The target was an adhesin domain-containing protein from Cytophagales.

Target sequence: MKKVTPRIFSLLALLMVMNGSAWAEGESLIEKRKTLVKVFEVSTKDQLLIDNQYGHVKIHLWDKKEIRVEVVVTANASTDERALSYLRSVLIEEKREGKQIMLRTSIDRAAYGSSSWNSWKSTKEDKNAIQIDYTVTMPKENALSIRNRFGDTTIPAFLAPLTVESRYGNFYATKLQNESNILEIVDGNINIGEVVGGNFNVRNCNLQLDRAGVLQLINKLGNLSIKDVSCLNANIDYSEAKIGTLRESGIIKLSFSDGFSIGQLPQSAANVDIRATYSPVVLPAESSQFNVTVSHGNFSYPEGVKVNFVSPPAVRGSQPSQSTRQYEGQVGNGTGTRIKVVSTYGNVRLKE

Starting minibinder sequence: MSKKKKKRAKKRKKNKKLFKLLVKVRKGHKKLSAMRKKILRFLLSTGFSDDEIDEIDDFFDELMEANLQAFEQAVRKLFAEDDD

Here is the predicted structure of the unmutated complex.
Amino acid sequence: MKKVTPRIFSLLALLMVMNGSAWAEGESLIEKRKTLVKVFEVSTKDQLLIDNQYGHVKIHLWDKKEIRVEVVVTANASTDERALSYLRSVLIEEKREGKQIMLRTSIDRAAYGSSSWNSWKSTKEDKNAIQIDYTVTMPKENALSIRNRFGDTTIPAFLAPLTVESRYGNFYATKLQNESNILEIVDGNINIGEVVGGNFNVRNCNLQLDRAGVLQLINKLGNLSIKDVSCLNANIDYSEAKIGTLRESGIIKLSFSDGFSIGQLPQSAANVDIRATYSPVVLPAESSQFNVTVSHGNFSYPEGVKVNFVSPPAVRGSQPSQSTRQYEGQVGNGTGTRIKVVSTYGNVRLKE
Amino acid sequence: MSKKKKKRAKKRKKNKKLFKLLVKVRKGHKKLSAMRKKILRFLLSTGFSDDEIDEIDDFFDELMEANLQAFEQAVRKLFAEDDD
Repeated sequence: MKKVTPRIFSLLALLMVMNGSAWAEGESLIEKRKTLVKVFEVSTKDQLLIDNQYGHVKIHLWDKKEIRVEVVVTANASTDERALSYLRSVLIEEKREGKQIMLRTSIDRAAYGSSSWNSWKSTKEDKNAIQIDYTVTMPKENALSIRNRFGDTTIPAFLAPLTVESRYGNFYATKLQNESNILEIVDGNINIGEVVGGNFNVRNCNLQLDRAGVLQLINKLGNLSIKDVSCLNANIDYSEAKIGTLRESGIIKLSFSDGFSIGQLPQSAANVDIRATYSPVVLPAESSQFNVTVSHGNFSYPEGVKVNFVSPPAVRGSQPSQSTRQYEGQVGNGTGTRIKVVSTYGNVRLKE
Repeated sequence: MSKKKKKRAKKRKKNKKLFKLLVKVRKGHKKLSAMRKKILRFLLSTGFSDDEIDEIDDFFDELMEANLQAFEQAVRKLFAEDDD
């Protein structure tokens, strides 16, 4: 564990006592704003990096070979002097080095008091003292990297590689057309229309994907819904996960996940390989070949489903009280998907 | 109740308990996430540095991992008792 200073320990204890309280006061606050605009001439090889907190990052597209970044800082305080002090605390650091253009929000915390115990009053000023909103207009061909905390991130149809790190904010994208998208998101709602490919690592999220091409996914402590995916390589832990249609292939590892299902396996789906612990697995009862190994669990299918075993179920192990069963056979005429499941402490079930 | 039927009923009861606990674990961590967000946003007004806020955020992540490890140990012990 990292060391935590005594001030941090004391503050954490106080804040835990204040959990769940409403801090709404009828105070009148003075709002002050400042706007910064930066314009960069770019080629397609240039990339933009944004590091923000306490506000949204919204991306718009245009055909110009320029990147325009507009930052609106909003401060709220009980007096003009305090509001101006909060505005002056926010600096937008700009650095252009080689092919990289970086804009980073920097906040001078001295404007807010001493480091630990200056204020214990919870007012609207304390919650919304500053808001720092980025609006970016850029070509869709330039690579983009965003780090944001305590704010939403919105991406339109986008062609270039995208990297997003987000915590305590929602992420919205309509169509990510590149194959090299990297999303690392913690504590938020994620809604994506389409993504051609990428690597997603998400925790404590509700993830909704309408359509994905080739996706590598780590999903922990959340809910996952993918309507349609071509190739899925996923590690799913402590999650509920529903895959509508898996079109080509799947390699899926499950642990401590109680709601995993695949709705459809079309004829184009060549193979699905699932390894599960403490995780029930639900698969469609469509024409397929299967090899299912279950330890401390059961394999089942509905009574009306045609299942033919190509060999008698094997028992693995060397002792009479063995709990491992292997089921090899086919559903229907055995065309379509080759299904392999290895499950420990969970059931595998086919569903019509 | 035959021995086989009794054993399946006991196993089904354990699975229901596990799945109820998994829902509680996910809900608990969502509540902690909401509280963490409120705490960390409040720290802006107290003069904590970005590094100190990151330390607090990292500390919460460590607590989450410790909680999950303890849960996994409890589950493994519960299911291991039935292997005898």

All structures and binding changes here were predicted by computation, not measured.

## Mutant 1: L22I+F42Y

In the binder's first helix, L22 lay against target Y238, F256 and D258, and F42 against target L15. Next to the parent, here the starting design, the mutant was predicted to bind about equally well. I22 kept only F256, while Y42 hydrogen-bonded to the backbone of target W120, perhaps offsetting the loss. Neither edit was kept.

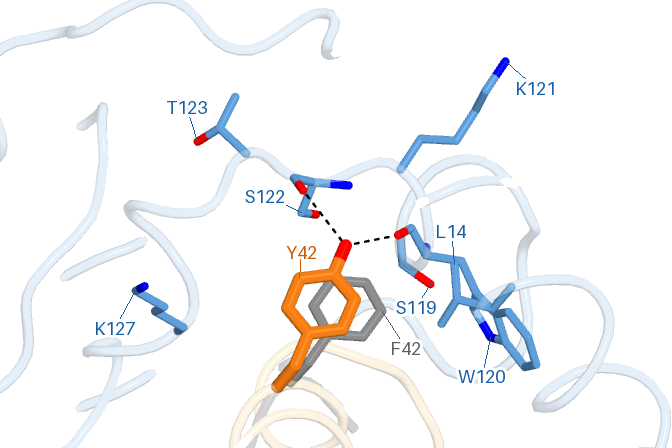
F42Y near target L14, W120 and K127, with the old side chain gray, the new one orange and target residues blue. Here and below, any dashes link polar atoms that lie close in one sampled model; some don't hold up in repeat predictions, and the text doesn't count them.

## Mutant 2: L44E+E72I

First-helix L44 sat among target Y54, R109, Y112 and I130, while second-helix E72 hydrogen-bonded to target Y238 and touched F256. The edits made predicted binding far weaker and were dropped. E44 reached only Y54, and I72 only F256. A carboxylate in a largely hydrophobic pocket was probably costly, though the lost Y238 bond may also have mattered.

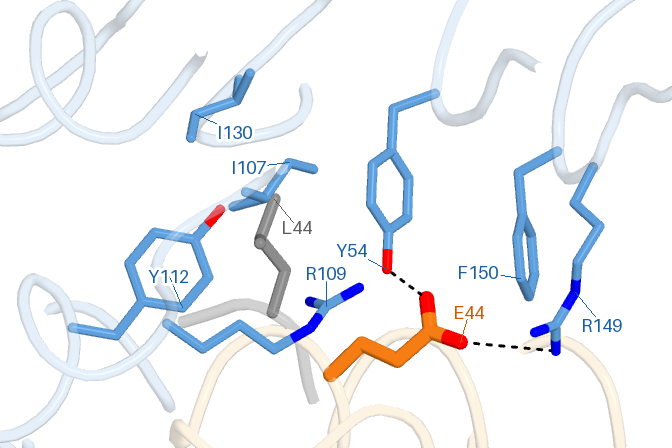
L44E among target Y54, R109, Y112 and I130.

## Mutant 3: D50T+I53F

Early in the binder's second helix, D50 formed a salt bridge with target R109, and I53 grazed target Y54 and R109. The mutant's modelled grip loosened, so the parent stayed. F53 settled against target R149, F150 and Y168, but T50 lost the bridge, which the added aromatic contact may not have repaid.

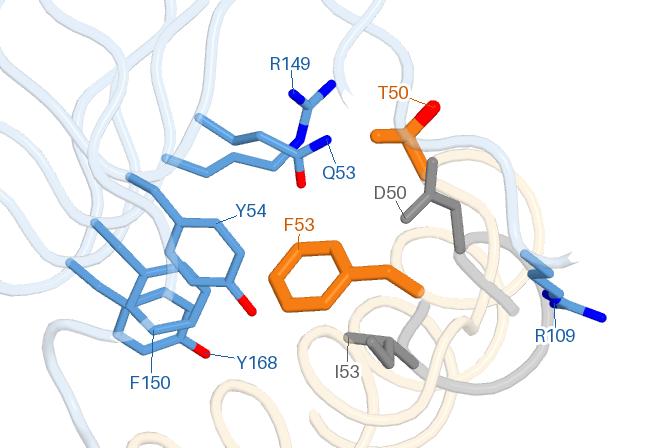
D50T+I53F beside target R109, R149, F150 and Y168.

## Mutant 4: L18D+D54S

First-helix L18 rested on target Y278, and second-helix D54 paired with target R149. With these edits in the binder, predicted affinity fell, and they were discarded. Neither new residue held a steady contact, and the binder shifted on the target. Losing either the hydrophobic contact or the salt bridge could have been responsible.

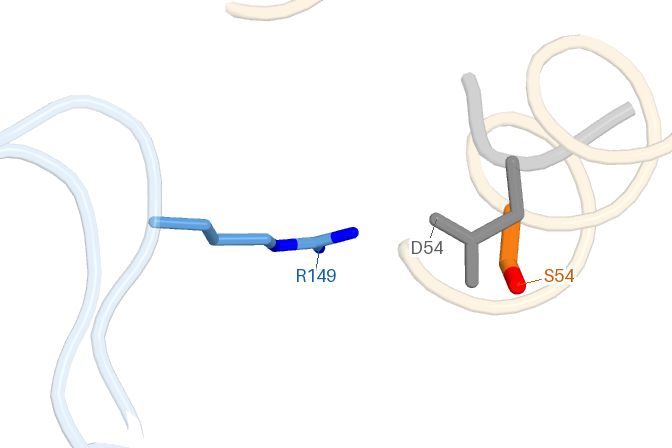
D54S beside target R149.

## Mutant 5: F48V+F79Y

F48, in the binder's loop, touched target I8 and L11, and second-helix F79 touched target Y278 and Y345. Following the edits, the binder was expected to bind about as strongly as before. V48 merely brushed target R109, while Y79 kept both aromatic partners and added a backbone hydrogen bond with Y345. The loop contacts seemed dispensable or compensated for, and the parent remained.

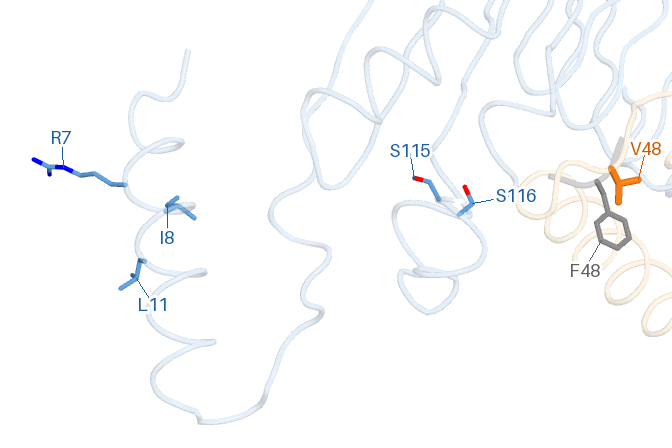
F48V near target R7, I8 and L11.

## Mutant 6: L22I+R36K

L22I, facing target Y238, F256 and D258, returned with an edit further along the same helix. There, binder R36 hydrogen-bonded to target Y168 near the positively charged R167 and R203. The prediction showed essentially no change from the parent, which stayed. K36 kept the hydrogen bond and gained a salt bridge to target D187, possibly balancing I22, which again held only F256.

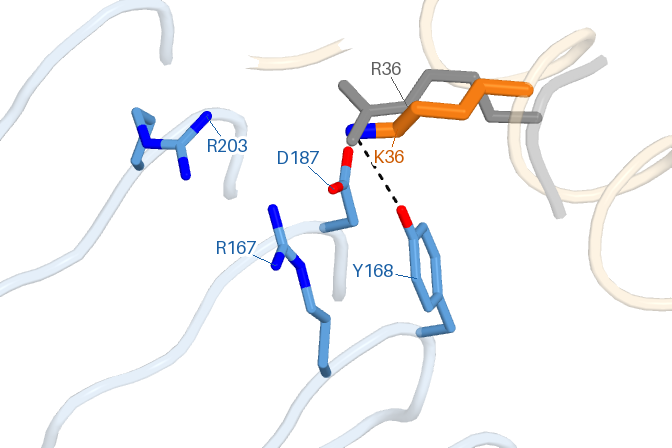
R36K among target R167, Y168, D187 and R203.

## Mutant 7: K37Y+D61W

First-helix K37 lay across target F150 and Y168, and second-helix D61 formed salt bridges with target R167 and R203. Compared with the parent, the mutant bound about equally well in the model and was not kept. Y37 retained the lysine's partners, and W61 leaned on target V186 and R203, so nonpolar contact may have replaced charge pairing.

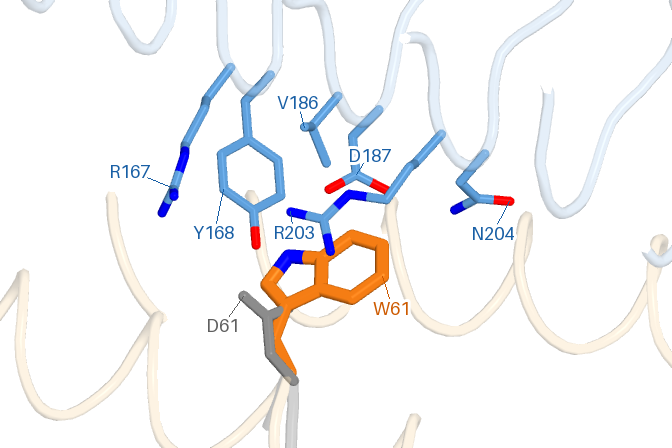
D61W beside target R167, V186 and R203.

## Mutant 8: F42Y+D83E

Binder F42 touched target L15, and D83, ending the second helix, hydrogen-bonded to target H296 and Y345. The edits made no real difference to computed binding and were set aside. Y42 again bonded to the backbone of target W120. E83 kept the Y345 bond and still touched H296, consistent with a conservative swap.

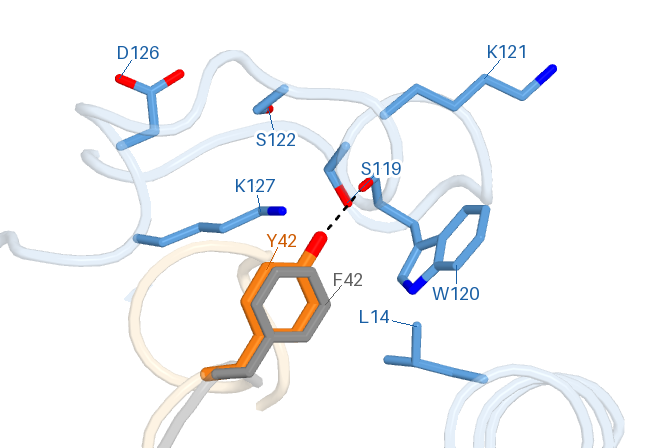
F42Y near target L14, W120 and D126.

## Mutant 9: S33G+R36K

Midway along the binder's first helix, S33 hydrogen-bonded to target D187, and R36 to target Y168. The mutant's predicted grip tightened, and it became the parent. G33 made only glancing contact, K36 formed a salt bridge with D187, and binder H29 gained a backbone hydrogen bond with target N204. Since R36K had been neutral alongside L22I, removing the serine may have helped the lysine use D187, but neither edit was tried alone.

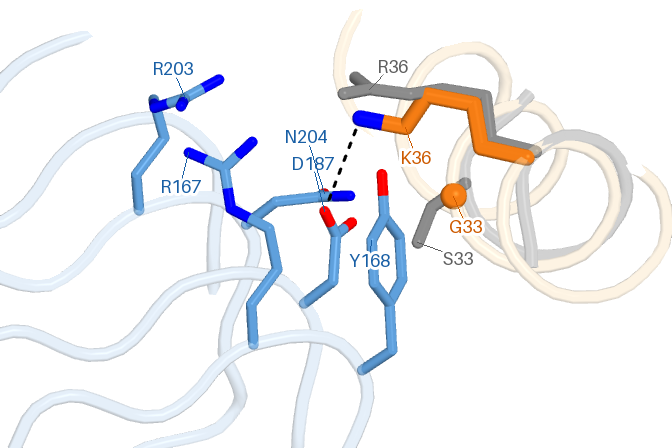
S33G+R36K beside target Y168, D187 and N204.

## Mutant 10: L22V+F59Y

In the new parent, L22 touched target Y238 and F256, and second-helix F59 touched target M1, V4 and L12. When the edits went in, computed affinity fell, and neither was retained. V22 lost Y238, and Y59 lost L12. Isoleucine had also given up Y238 without evident harm, so valine's smaller size or the tyrosine was the likelier cause.

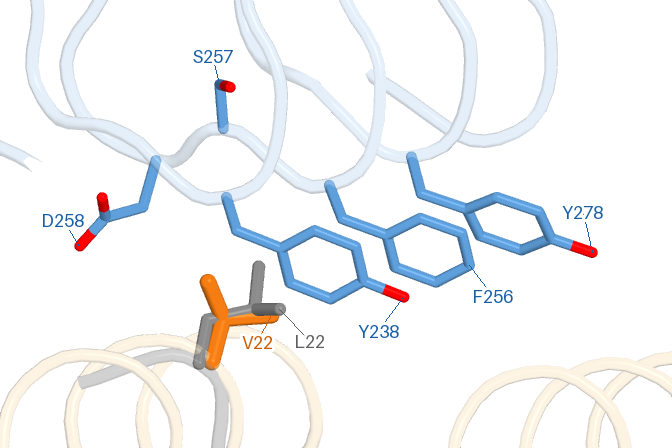
L22V near target Y238 and F256.

## Mutant 11: F19R+F60W

First-helix F19 rested against target D258 and P280, while second-helix F60 skimmed target L12. After the edits, predicted binding was about as strong as before, and the parent stood. R19 kept the same partners, plausibly because its long, positive side chain suited a spot beside aspartate. W60 found no lasting contact.

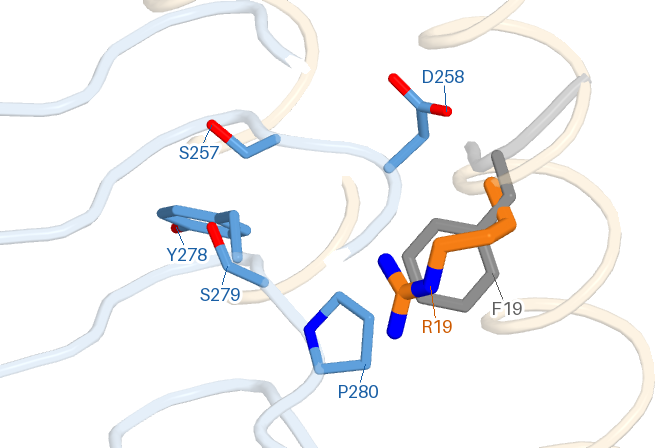
F19R beside target D258 and P280.

## Mutant 12: R41K+I56F

First-helix R41 touched target Y54 and F150 and hydrogen-bonded to the backbone of K127; second-helix I56 touched target I8. The pair was a predicted regression from the parent and was dropped. F56 added target L12, but K41 kept only F150, and binder M64 lost target R203 and L221. Lysine may have lacked arginine's reach and broad bonding tip.

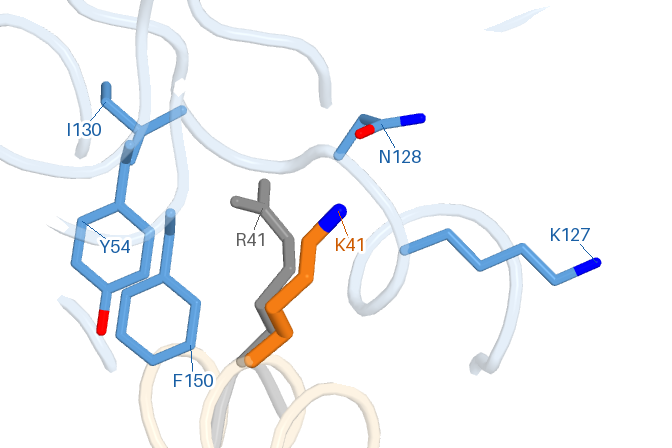
R41K near target Y54, K127 and F150.

## Mutant 13: K11R+L44F

Toward opposite ends of the first helix, K11 grazed target H296, and L44 sat against target Y54, R109 and Y112. Next to the parent, the mutant was predicted to bind better, and both edits were carried forward. R11 settled onto H296. F44 kept the leucine's partners and added target I107, I130 and a backbone hydrogen bond with R109. The ring probably filled the pocket more fully, although R11 may have contributed.

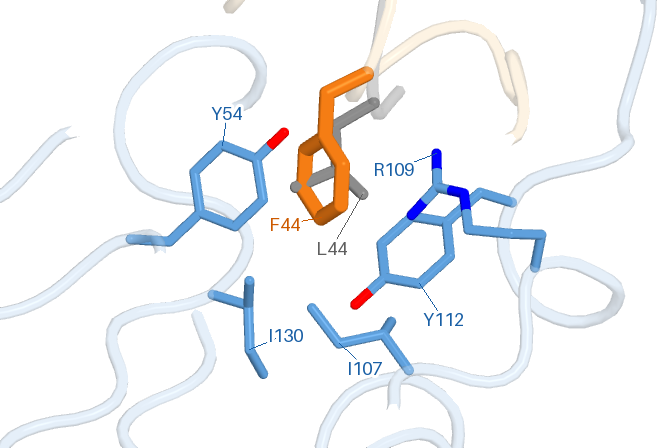
L44F among target Y54, I107, R109, Y112 and I130.

## Mutant 14: F44Y+V75R

Binder F44 occupied that pocket, and second-helix V75 lay on target F256 and Y278. The edits made predicted binding far weaker and were rejected. The model could not place the binder reliably, so no contacts explained the result. A buried hydroxyl or a bulky charge at a hydrophobic site were both possible causes.

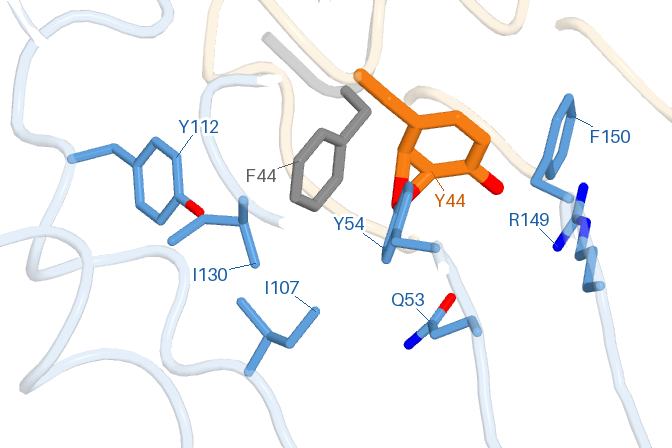
F44Y with target Y54, I107, Y112 and I130.

## Mutant 15: I39F+N67A

First-helix I39 touched target L15, and second-helix N67 had no stable target partner. The modelled grip neither tightened nor loosened appreciably, leaving the parent in place. Neither F39 nor A67 held a steady contact, suggesting that L15 contributed little.

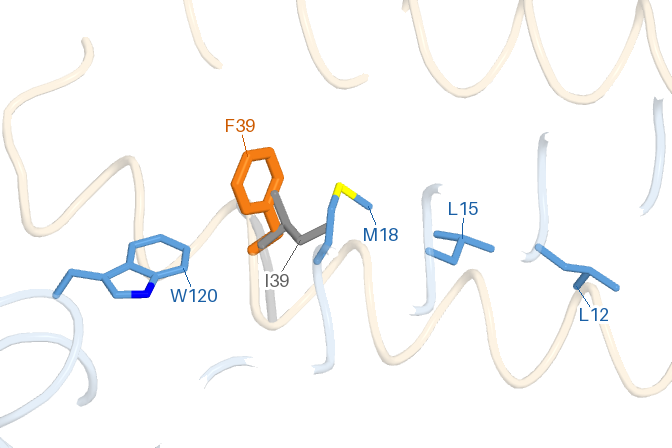
I39F near target L15 and M18.

## Mutant 16: F42H+G47R

Binder F42 now lay against target M18 and D126, while G47 in the loop brushed target R109, Y112 and G113. With these edits, predicted affinity dropped, and the parent was retained. H42 hydrogen-bonded to D126 and touched target K121 but left M18, and R47 found no steady partner. Lost hydrophobic contact or reduced loop flexibility could have been the cost.

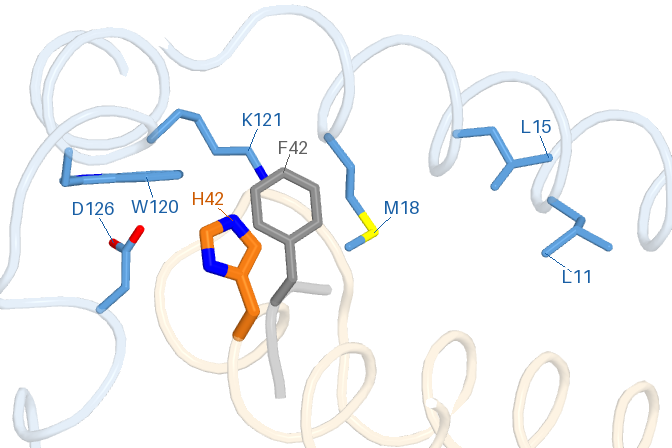
F42H beside target M18, K121 and D126.

## Mutant 17: L18F+F44H

In the first helix, L18 touched target Y278, and F44 filled the pocket around target Y54. Following the edits, the binder was expected to bind more weakly, and neither was kept. F18 added target F256, though binder R11 lost target H296. H44 hydrogen-bonded to target Y54, R109 and Y112 but lost I130, suggesting that polar bonds were a poor substitute for hydrophobic filling.

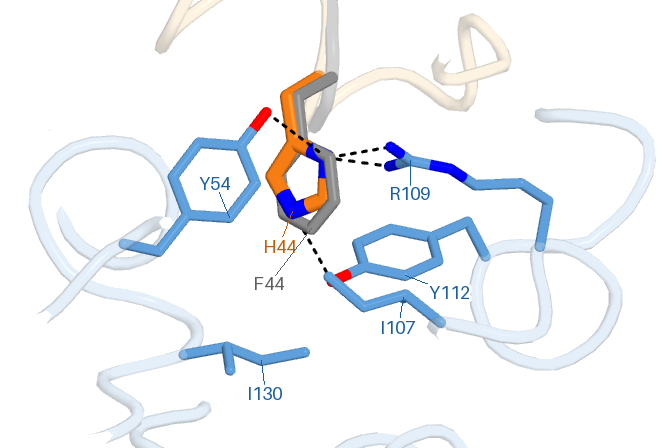
F44H among target Y54, R109, Y112 and I130.

## What the predictions favored

The best design was mutant 13, which carried K11R+S33G+R36K+L44F and was predicted to bind better than the start, with a confidently modelled interface.

Final sequence: MSKKKKKRAKRRKKNKKLFKLLVKVRKGHKKLGAMKKKILRFLFSTGFSDDEIDEIDDFFDELMEANLQAFEQAVRKLFAEDDD

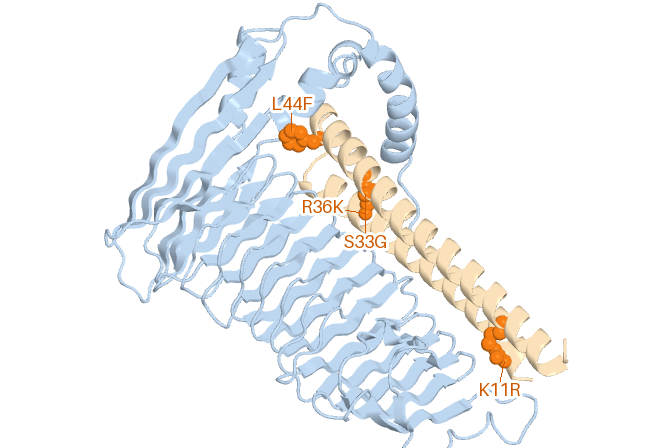
The final complex, with the target pale blue, the binder pale orange and side chains that differ from the start as orange spheres.

Because edits came in pairs, preferences at single positions remained inferences. The predictions most consistently favored a hydrophobic side chain at binder position 44, ideally phenylalanine, in the pocket of target Y54, I107, R109, Y112 and I130. They also favored glycine at 33 together with lysine at 36 beside target D187, and arginines at 11 and 41 facing target H296 and K127, respectively.

The modelled interface also rested on nonpolar binder L18, L22 and V75 over the target's aromatic patch of Y238, F256 and Y278, with binder E72 bonding to Y238. Acidic binder D50 and D54, which finally met target Q53 and R149, appeared worth keeping. Binder positions 19, 37, 39, 48, 60, 61, 67, 79 and 83 tolerated the replacements tried, without gain.

The predictions argued against putting charge on the aromatic patch at 18 or 75, shrinking 22 to valine, or combining histidine at 42 with arginine at 47. Above all, they disfavored polar groups at 44, where glutamate, tyrosine and histidine each accompanied weaker computed binding.